Editing a nanobody against a DUF6686 family protein

The starting design is a 121-residue nanobody that sits mainly against a helical stretch of a DUF6686 family protein from Cytophagales. The target sequence may represent only one domain. Every structure and every effect on binding here comes from a computer model's judgement of the interface, not from measurement.

Target: MSNSLQLIEQNDFAYSAQCQKTSHLQMSFGNVSLMMTPKEFSLLKKHVQDTLINIKDIRCPHCRDIFIKTSVTNMSFLFSYDELCHMHDIMVNTLTMLEVQSILDKKE

Starting nanobody: QVQLVESGGGLVQAGDSLRLSCAASGLTSNIRLMGWFRQAPGREREFVASIGLSLGLKYGTDSVKGRFAISRDNAKNTMYLQMNSLKPEDTAVYYCAAIYRNGDDGTDAYWGQGTQVTVSS

Numbering runs sequentially along each chain, not by an antibody scheme, and edits are always in the binder. Its framework residues Phe37, Arg45, Phe47 and Trp111 cover a hydrophobic patch formed by the target's Val100, Ile103 and Leu104. CDR2 lies along target residues Val92 to Met97 and reaches Glu9 on a strand, while CDR3 meets the target's Glu99, Ile103 and Lys106. Each step is compared with the incumbent, the best design so far.

Step 1 makes I99F in CDR3, where Ile99 rests against the target's Ile103. The modelled interface deteriorates sharply, and the variant has no reliable placement on the target. The larger ring may be hard to accommodate among these particular neighbours, but no contacts are available to show it.

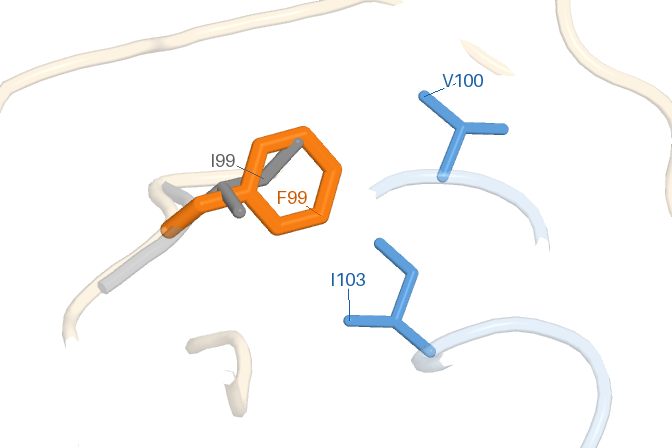
I99F laid onto the incumbent's pose near target Val100 and Ile103, with the old side chain gray, the new one orange and target residues blue. These views use one predicted model apiece and draw its polar contacts as dashes; a bond that most other predictions lack is treated as absent in the text.

Step 2 is T107V. This CDR3 threonine lies against the target's Glu99 and Ile103, and its backbone hydrogen-bonds to Lys106. The predicted effect is negligible. Valine has nearly the same shape and keeps these contacts, which suggests the hydroxyl contributes little here.

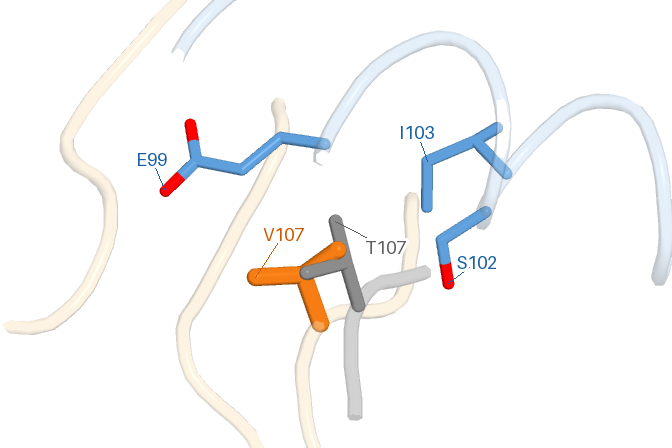
T107V beside target Glu99, Ser102 and Ile103.

In step 3, D108N neutralises a CDR3 aspartate that forms a salt bridge with the target's Lys106. Predicted binding stays about level. Asn108 only grazes Ile103 and Lys106, so the bridge appears dispensable, as exposed charge pairs often are.

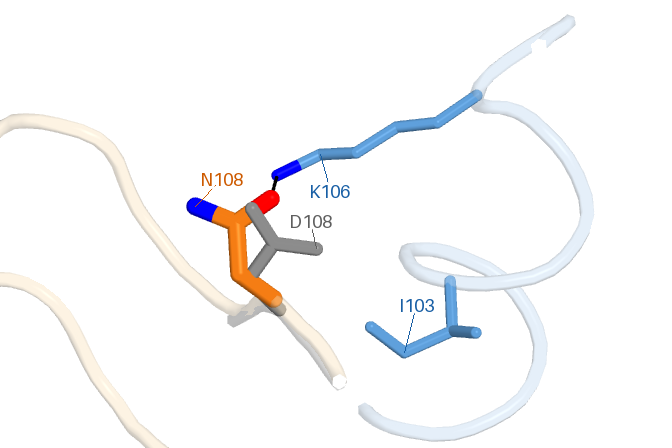
D108N beside target Ile103 and Lys106.

Step 4 combines R32S, Y59W and T107A. Arg32 in CDR1 has no steady partner, and Thr107 sits on the target's Glu99 and Ile103. Tyr59 in CDR2 hydrogen-bonds to the target's Glu9 and lies across Asn93, Thr96 and Met97. The variant is predicted to bind more weakly, and its placement is uncertain. Tryptophan lacks the tyrosine hydroxyl and alanine offers less packing surface, but the effects cannot be separated.

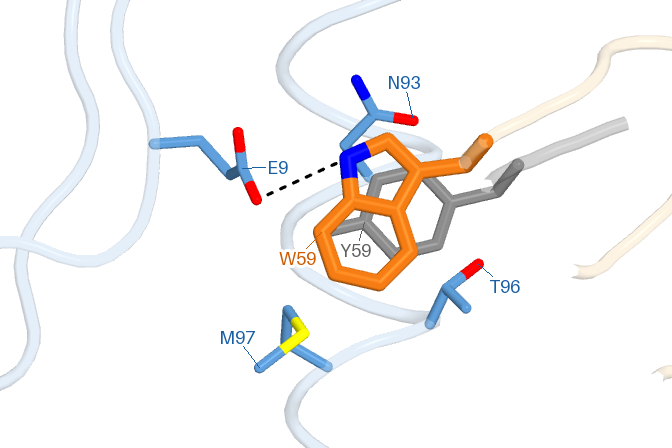
Y59W among target Glu9, Asn93, Thr96 and Met97.

Step 5 brings L55F, T107S and D108P. Leu55 in CDR2 skims the target's Gln49, while Thr107 and Asp108 both hold its Lys106. The predicted effect is strongly negative, with no dependable pose. Proline restricts the backbone and could distort CDR3 beside the hydrogen bond from position 107, though either other edit may contribute.

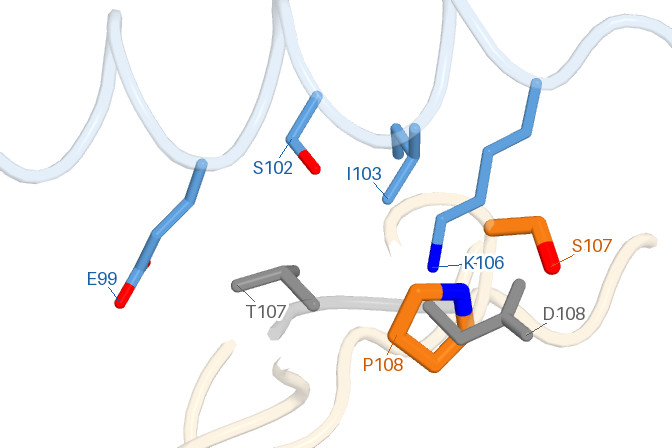
T107S and D108P laid onto the incumbent's pose near target Glu99, Ile103 and Lys106.

Step 6 tries Y59S, D105E and D108V, replacing the tyrosine that reaches the target's Glu9, a CDR3 aspartate that brushes its Lys106, and the aspartate paired with that lysine. This is expected to be a much weaker binder, and it finds no settled position. Thinning the CDR2 contact while also altering CDR3 may be too much at once.

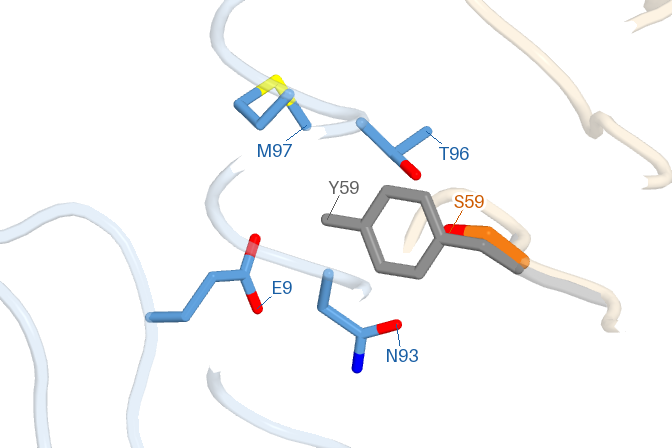
Y59S laid onto the incumbent's pose near target Glu9, Asn93, Thr96 and Met97.

Step 7 makes R32N, L33D and Y59H. In CDR1, Arg32 is unengaged and Leu33 lightly touches the target's Thr96 and Glu99, while Tyr59 spans Glu9 to Met97 as before. The modelled interface deteriorates, leaving the pose in doubt. An aspartate near the target's Glu99 could be repelled, although it is not tested alone.

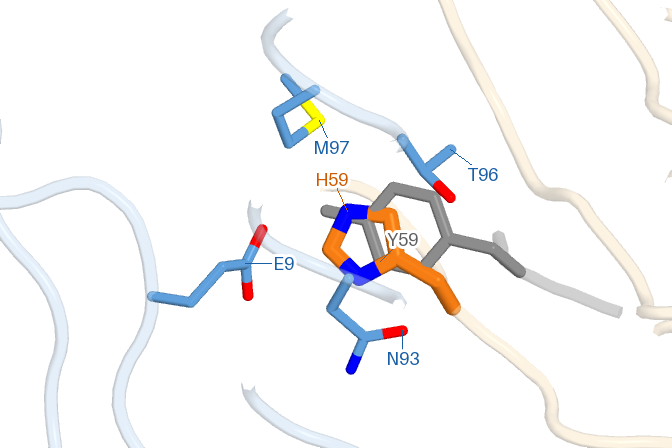
Y59H among target Glu9, Asn93, Thr96 and Met97.

Step 8 joins S50Y, D108S and A109T. Ser50 in CDR2 just reaches the target's Thr96, Asp108 pairs with Lys106, and Ala109 in CDR3 lies against Ile103. The variant is predicted to bind far more weakly and cannot be placed with confidence. Two small residues facing the target grow larger, so crowding is a plausible cause.

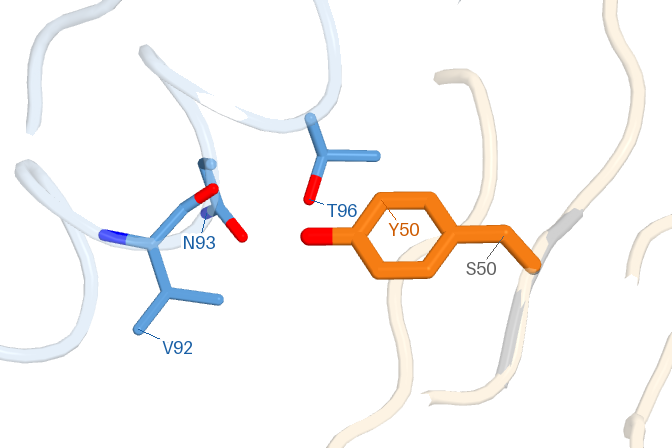
S50Y laid onto the incumbent's pose near target Val92, Asn93 and Thr96.

Step 9 introduces L57Y, G106E and D108N. Leu57 in CDR2 contacts the target's Val92, Gly106 in CDR3 has no lasting contact, and Asp108 bridges to the target's Lys106. The modelled interface improves. Tyr57 covers the target's His88 as well as Val92, and Glu106 takes over the salt bridge while Asn108 stays at the fringe. Since D108N alone is neutral, the gain probably involves the broader ring, the relocated charge or both. This variant becomes the incumbent, carrying all three edits forward.

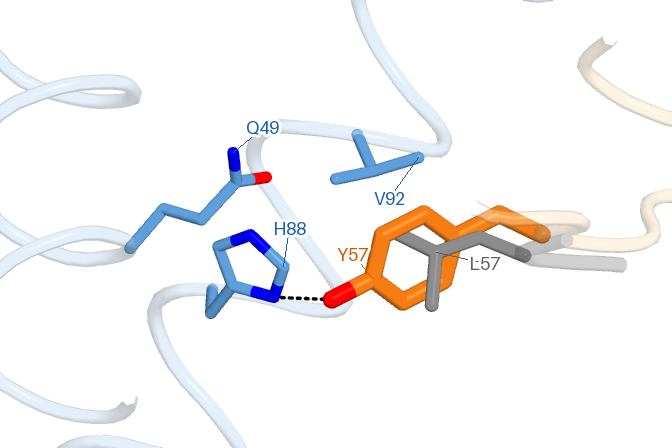
L57Y beside target Gln49, His88 and Val92.

Step 10 tests Y59I alone, giving up the ring and its hydrogen bond to the target's Glu9. Predicted binding hardly moves. Ile59 keeps contact with the target's Asn93 and Thr96, while binder Leu33, Phe37 and Phe47 pick up Thr96, Ile103 and Met97 respectively. That extra packing may offset the loss.

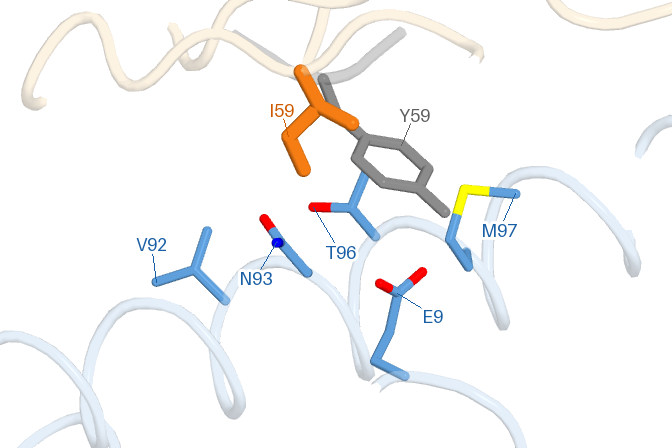
Y59I among target Glu9, Val92, Asn93, Thr96 and Met97.

Step 11 applies T107V to the new incumbent, whose threonine still meets the target's Glu99, Ile103 and Lys106. The modelled interface is essentially unchanged. Valine preserves the packing and the backbone hydrogen bond, and binder Leu33 settles against the target's Thr96. Shape again seems to matter more than the hydroxyl.

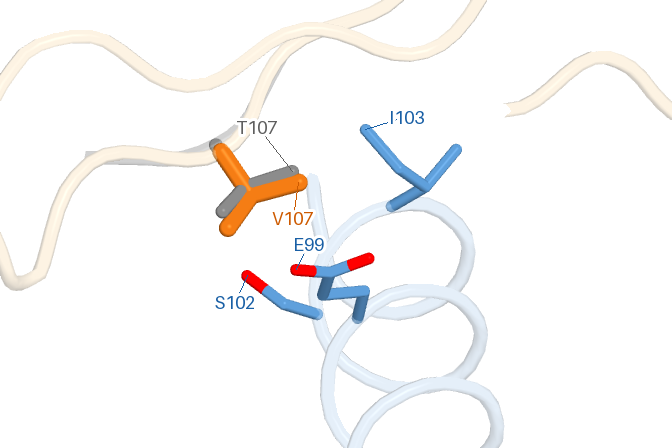
T107V beside target Glu99, Ser102 and Ile103.

Step 12 makes S50D, Y59R and I99T, at residues that skim the target's Thr96, bond to Glu9 and rest on Ile103 respectively. The predicted effect is heavily negative, and no trustworthy pose emerges. Two new charges and a hydroxyl facing a largely uncharged surface could be costly to bury.

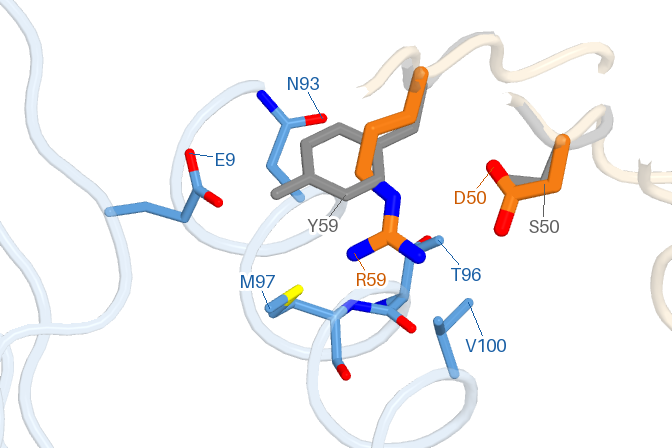
Y59R and S50D laid onto the incumbent's pose near target Glu9, Asn93, Thr96, Met97 and Val100.

Step 13 combines R32L, Y59D and D104E. Arg32 has no regular partner, Tyr59 holds the target's Glu9, and Asp104 in CDR3 forms a salt bridge with the target's Lys39. The variant is expected to bind about as well as the incumbent. Asp59 disengages and Glu104 only brushes Lys39, but Leu32 meets the target's Glu99, Phe47 gains Met97, and Tyr57 moves from Val92 to Leu95 and Thr96. The binder seems to compensate by shifting.

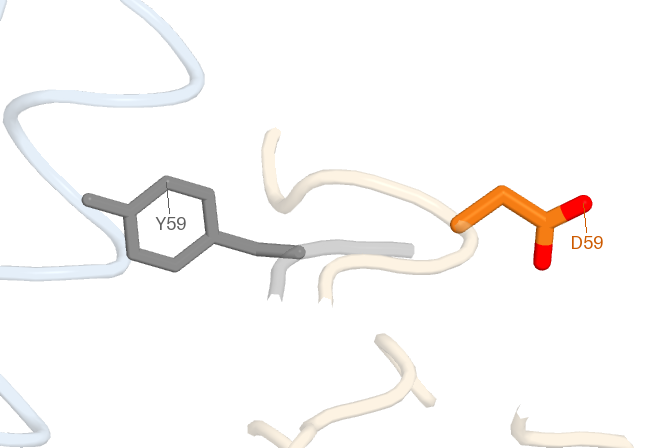
Y59D, with the old binder laid onto the new pose and no target residue close enough to be drawn.

Step 14 is L55D, at a leucine that in the incumbent lies against the target's Gln49. The variant is predicted to bind more tightly, and it becomes the incumbent. Asp55 makes no steady contact, so the contacts do not explain the gain. A small polar residue may simply suit this exposed part of CDR2.

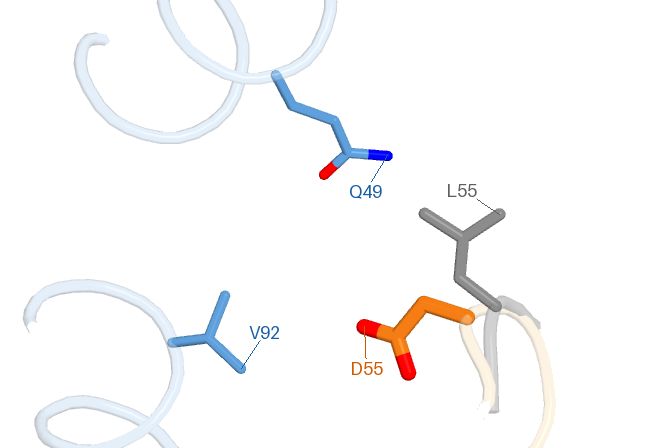
L55D near target Gln49 and Val92.

Step 15 tries R32G, Y59D and E106F. In this incumbent Arg32 forms a salt bridge with the target's Glu99, Tyr59 bonds to Glu9, and Glu106 pairs with Lys106. The modelled interface deteriorates badly and has no well-defined pose. Y59D is tolerated in step 13, so the likelier cause is losing both salt bridges along with the tyrosine.

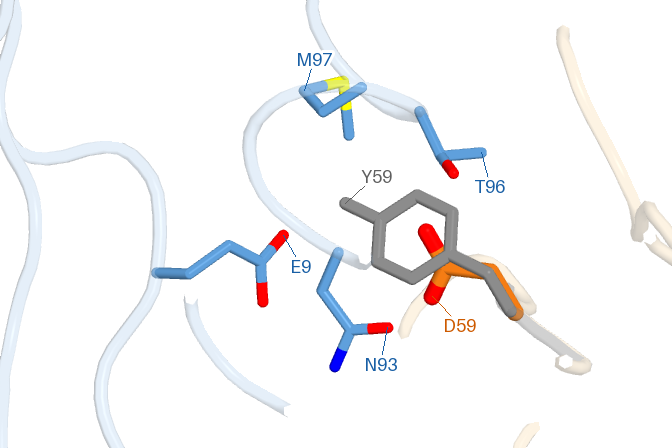
Y59D laid onto the incumbent's pose near target Glu9, Asn93, Thr96 and Met97.

Step 16 makes R32H, G52Q and I99F. Arg32 pairs with the target's Glu99, Gly52 in CDR2 makes no consistent contact, and Ile99 touches Ile103. The result is expected to be a stronger binder, and all three edits pass into the new incumbent. His32 lies against the target's Glu99 and hydrogen-bonds to it, Gln52 grazes Val92 and Thr96, and Phe99 spreads over Glu99, Val100 and Ile103. Binder Tyr57 and Thr107 add hydrogen bonds to Asn93 and Glu99 respectively, and Phe47 reaches Met97. Given step 1, the fit of Phe99 apparently depends on accompanying or earlier edits, and no single edit can take the credit.

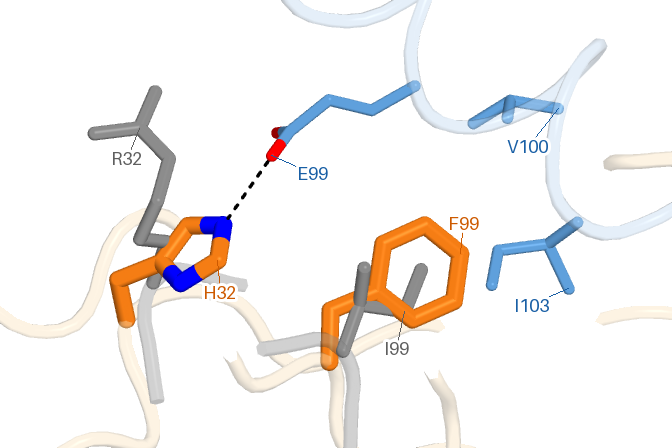
I99F and R32H beside target Glu99, Val100 and Ile103.

Step 17 brings Y59H, E106N and N108Y. Tyr59 bonds to the target's Glu9, while Glu106 and Asn108 hold its Lys106 by a salt bridge and a hydrogen bond. The predicted effect is roughly neutral. His59 hydrogen-bonds to Glu9 and Asn93 and still contacts Met97, whereas Asn106 and Tyr108 only skim the target. The polar ring may make up for the looser hold on Lys106.

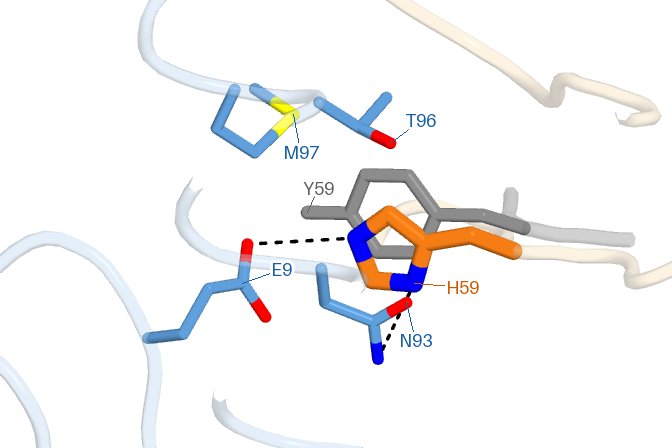
Y59H among target Glu9, Asn93, Thr96 and Met97.

Step 18 combines L33S, D55E and Y59I. Leu33 and Asp55 lightly touch the target's Thr96 and Gln49 respectively, and Tyr59 keeps its usual contacts. The variant is predicted to bind more weakly. Ser33 and Glu55 make no steady contact, and Ile59 touches just Val92 and Thr96. Thr107 gains a backbone hydrogen bond to the target's Ser102 and Asn108 leans on Lys106, but His32 and Phe99 lose their packing against Glu99, and Tyr57 loses its bond to Asn93. Those losses may explain the decline, which cannot be pinned on Y59I, neutral alone in step 10.

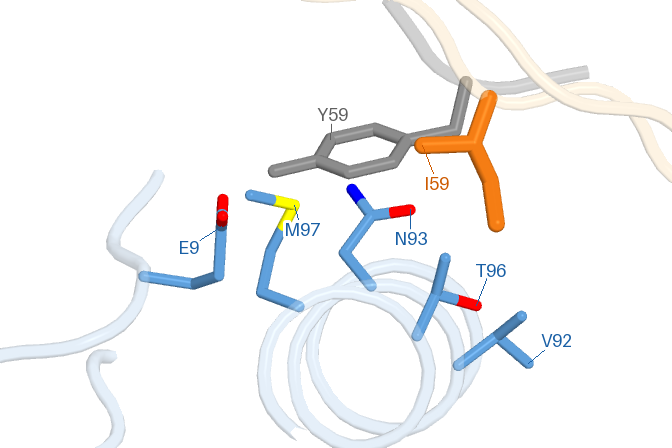
Y59I among target Glu9, Val92, Asn93, Thr96 and Met97.

The best design overall is the incumbent from step 16, carrying R32H, G52Q, L55D, L57Y, I99F, G106E and D108N. It is predicted to bind far more tightly than the start, though its modelled interface is only moderately confident.

Final nanobody: QVQLVESGGGLVQAGDSLRLSCAASGLTSNIHLMGWFRQAPGREREFVASIQLSDGYKYGTDSVKGRFAISRDNAKNTMYLQMNSLKPEDTAVYYCAAFYRNGDDETNAYWGQGTQVTVSS

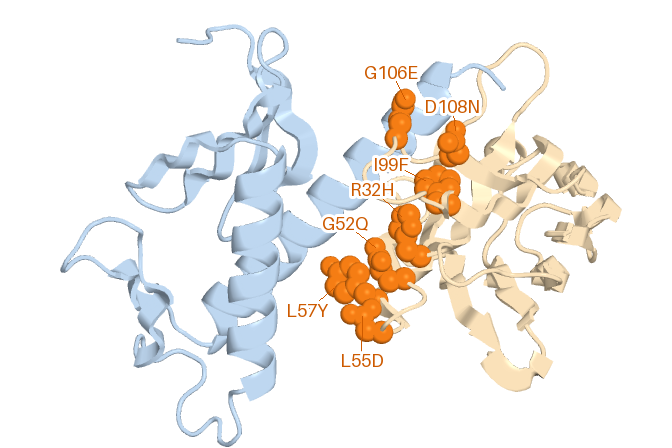
The whole final complex, with the target pale blue, the binder pale orange and side chains that differ from the start shown as orange spheres.

The predictions favor a binder that covers the target's Met97, Val100, Ile103 and Leu104 with nonpolar surface. Phe37, Phe47, Trp111, Ala109 and Arg45, with its long aliphatic stem, provide that cover, joined by Phe99 when its surroundings allow.

Around this core, the predictions favor side chains that both pack and hydrogen-bond. Tyr57 rests on the target's Val92 and bonds to Asp89 and Asn93. Tyr59 links Glu9 to the helical surface, although histidine or isoleucine can stand in within some backgrounds. The target's Glu99 is met by His32, Thr107 and a salt bridge from Arg101. Its Lys106 takes the backbone of position 107, where threonine or valine fits, along with Glu106 and Asn108, though no single salt bridge appears essential. At position 55, aspartate is preferred to leucine.

The changes to avoid are less certain, because most come in groups. The predictions disfavor combinations with bulk or charge at binder position 50, small polar residues at 33, threonine at 99 or 109, proline at 108, or a side chain smaller than threonine at 107. They also disfavor stripping away the partners of the target's Glu9, Glu99 and Lys106 all at once.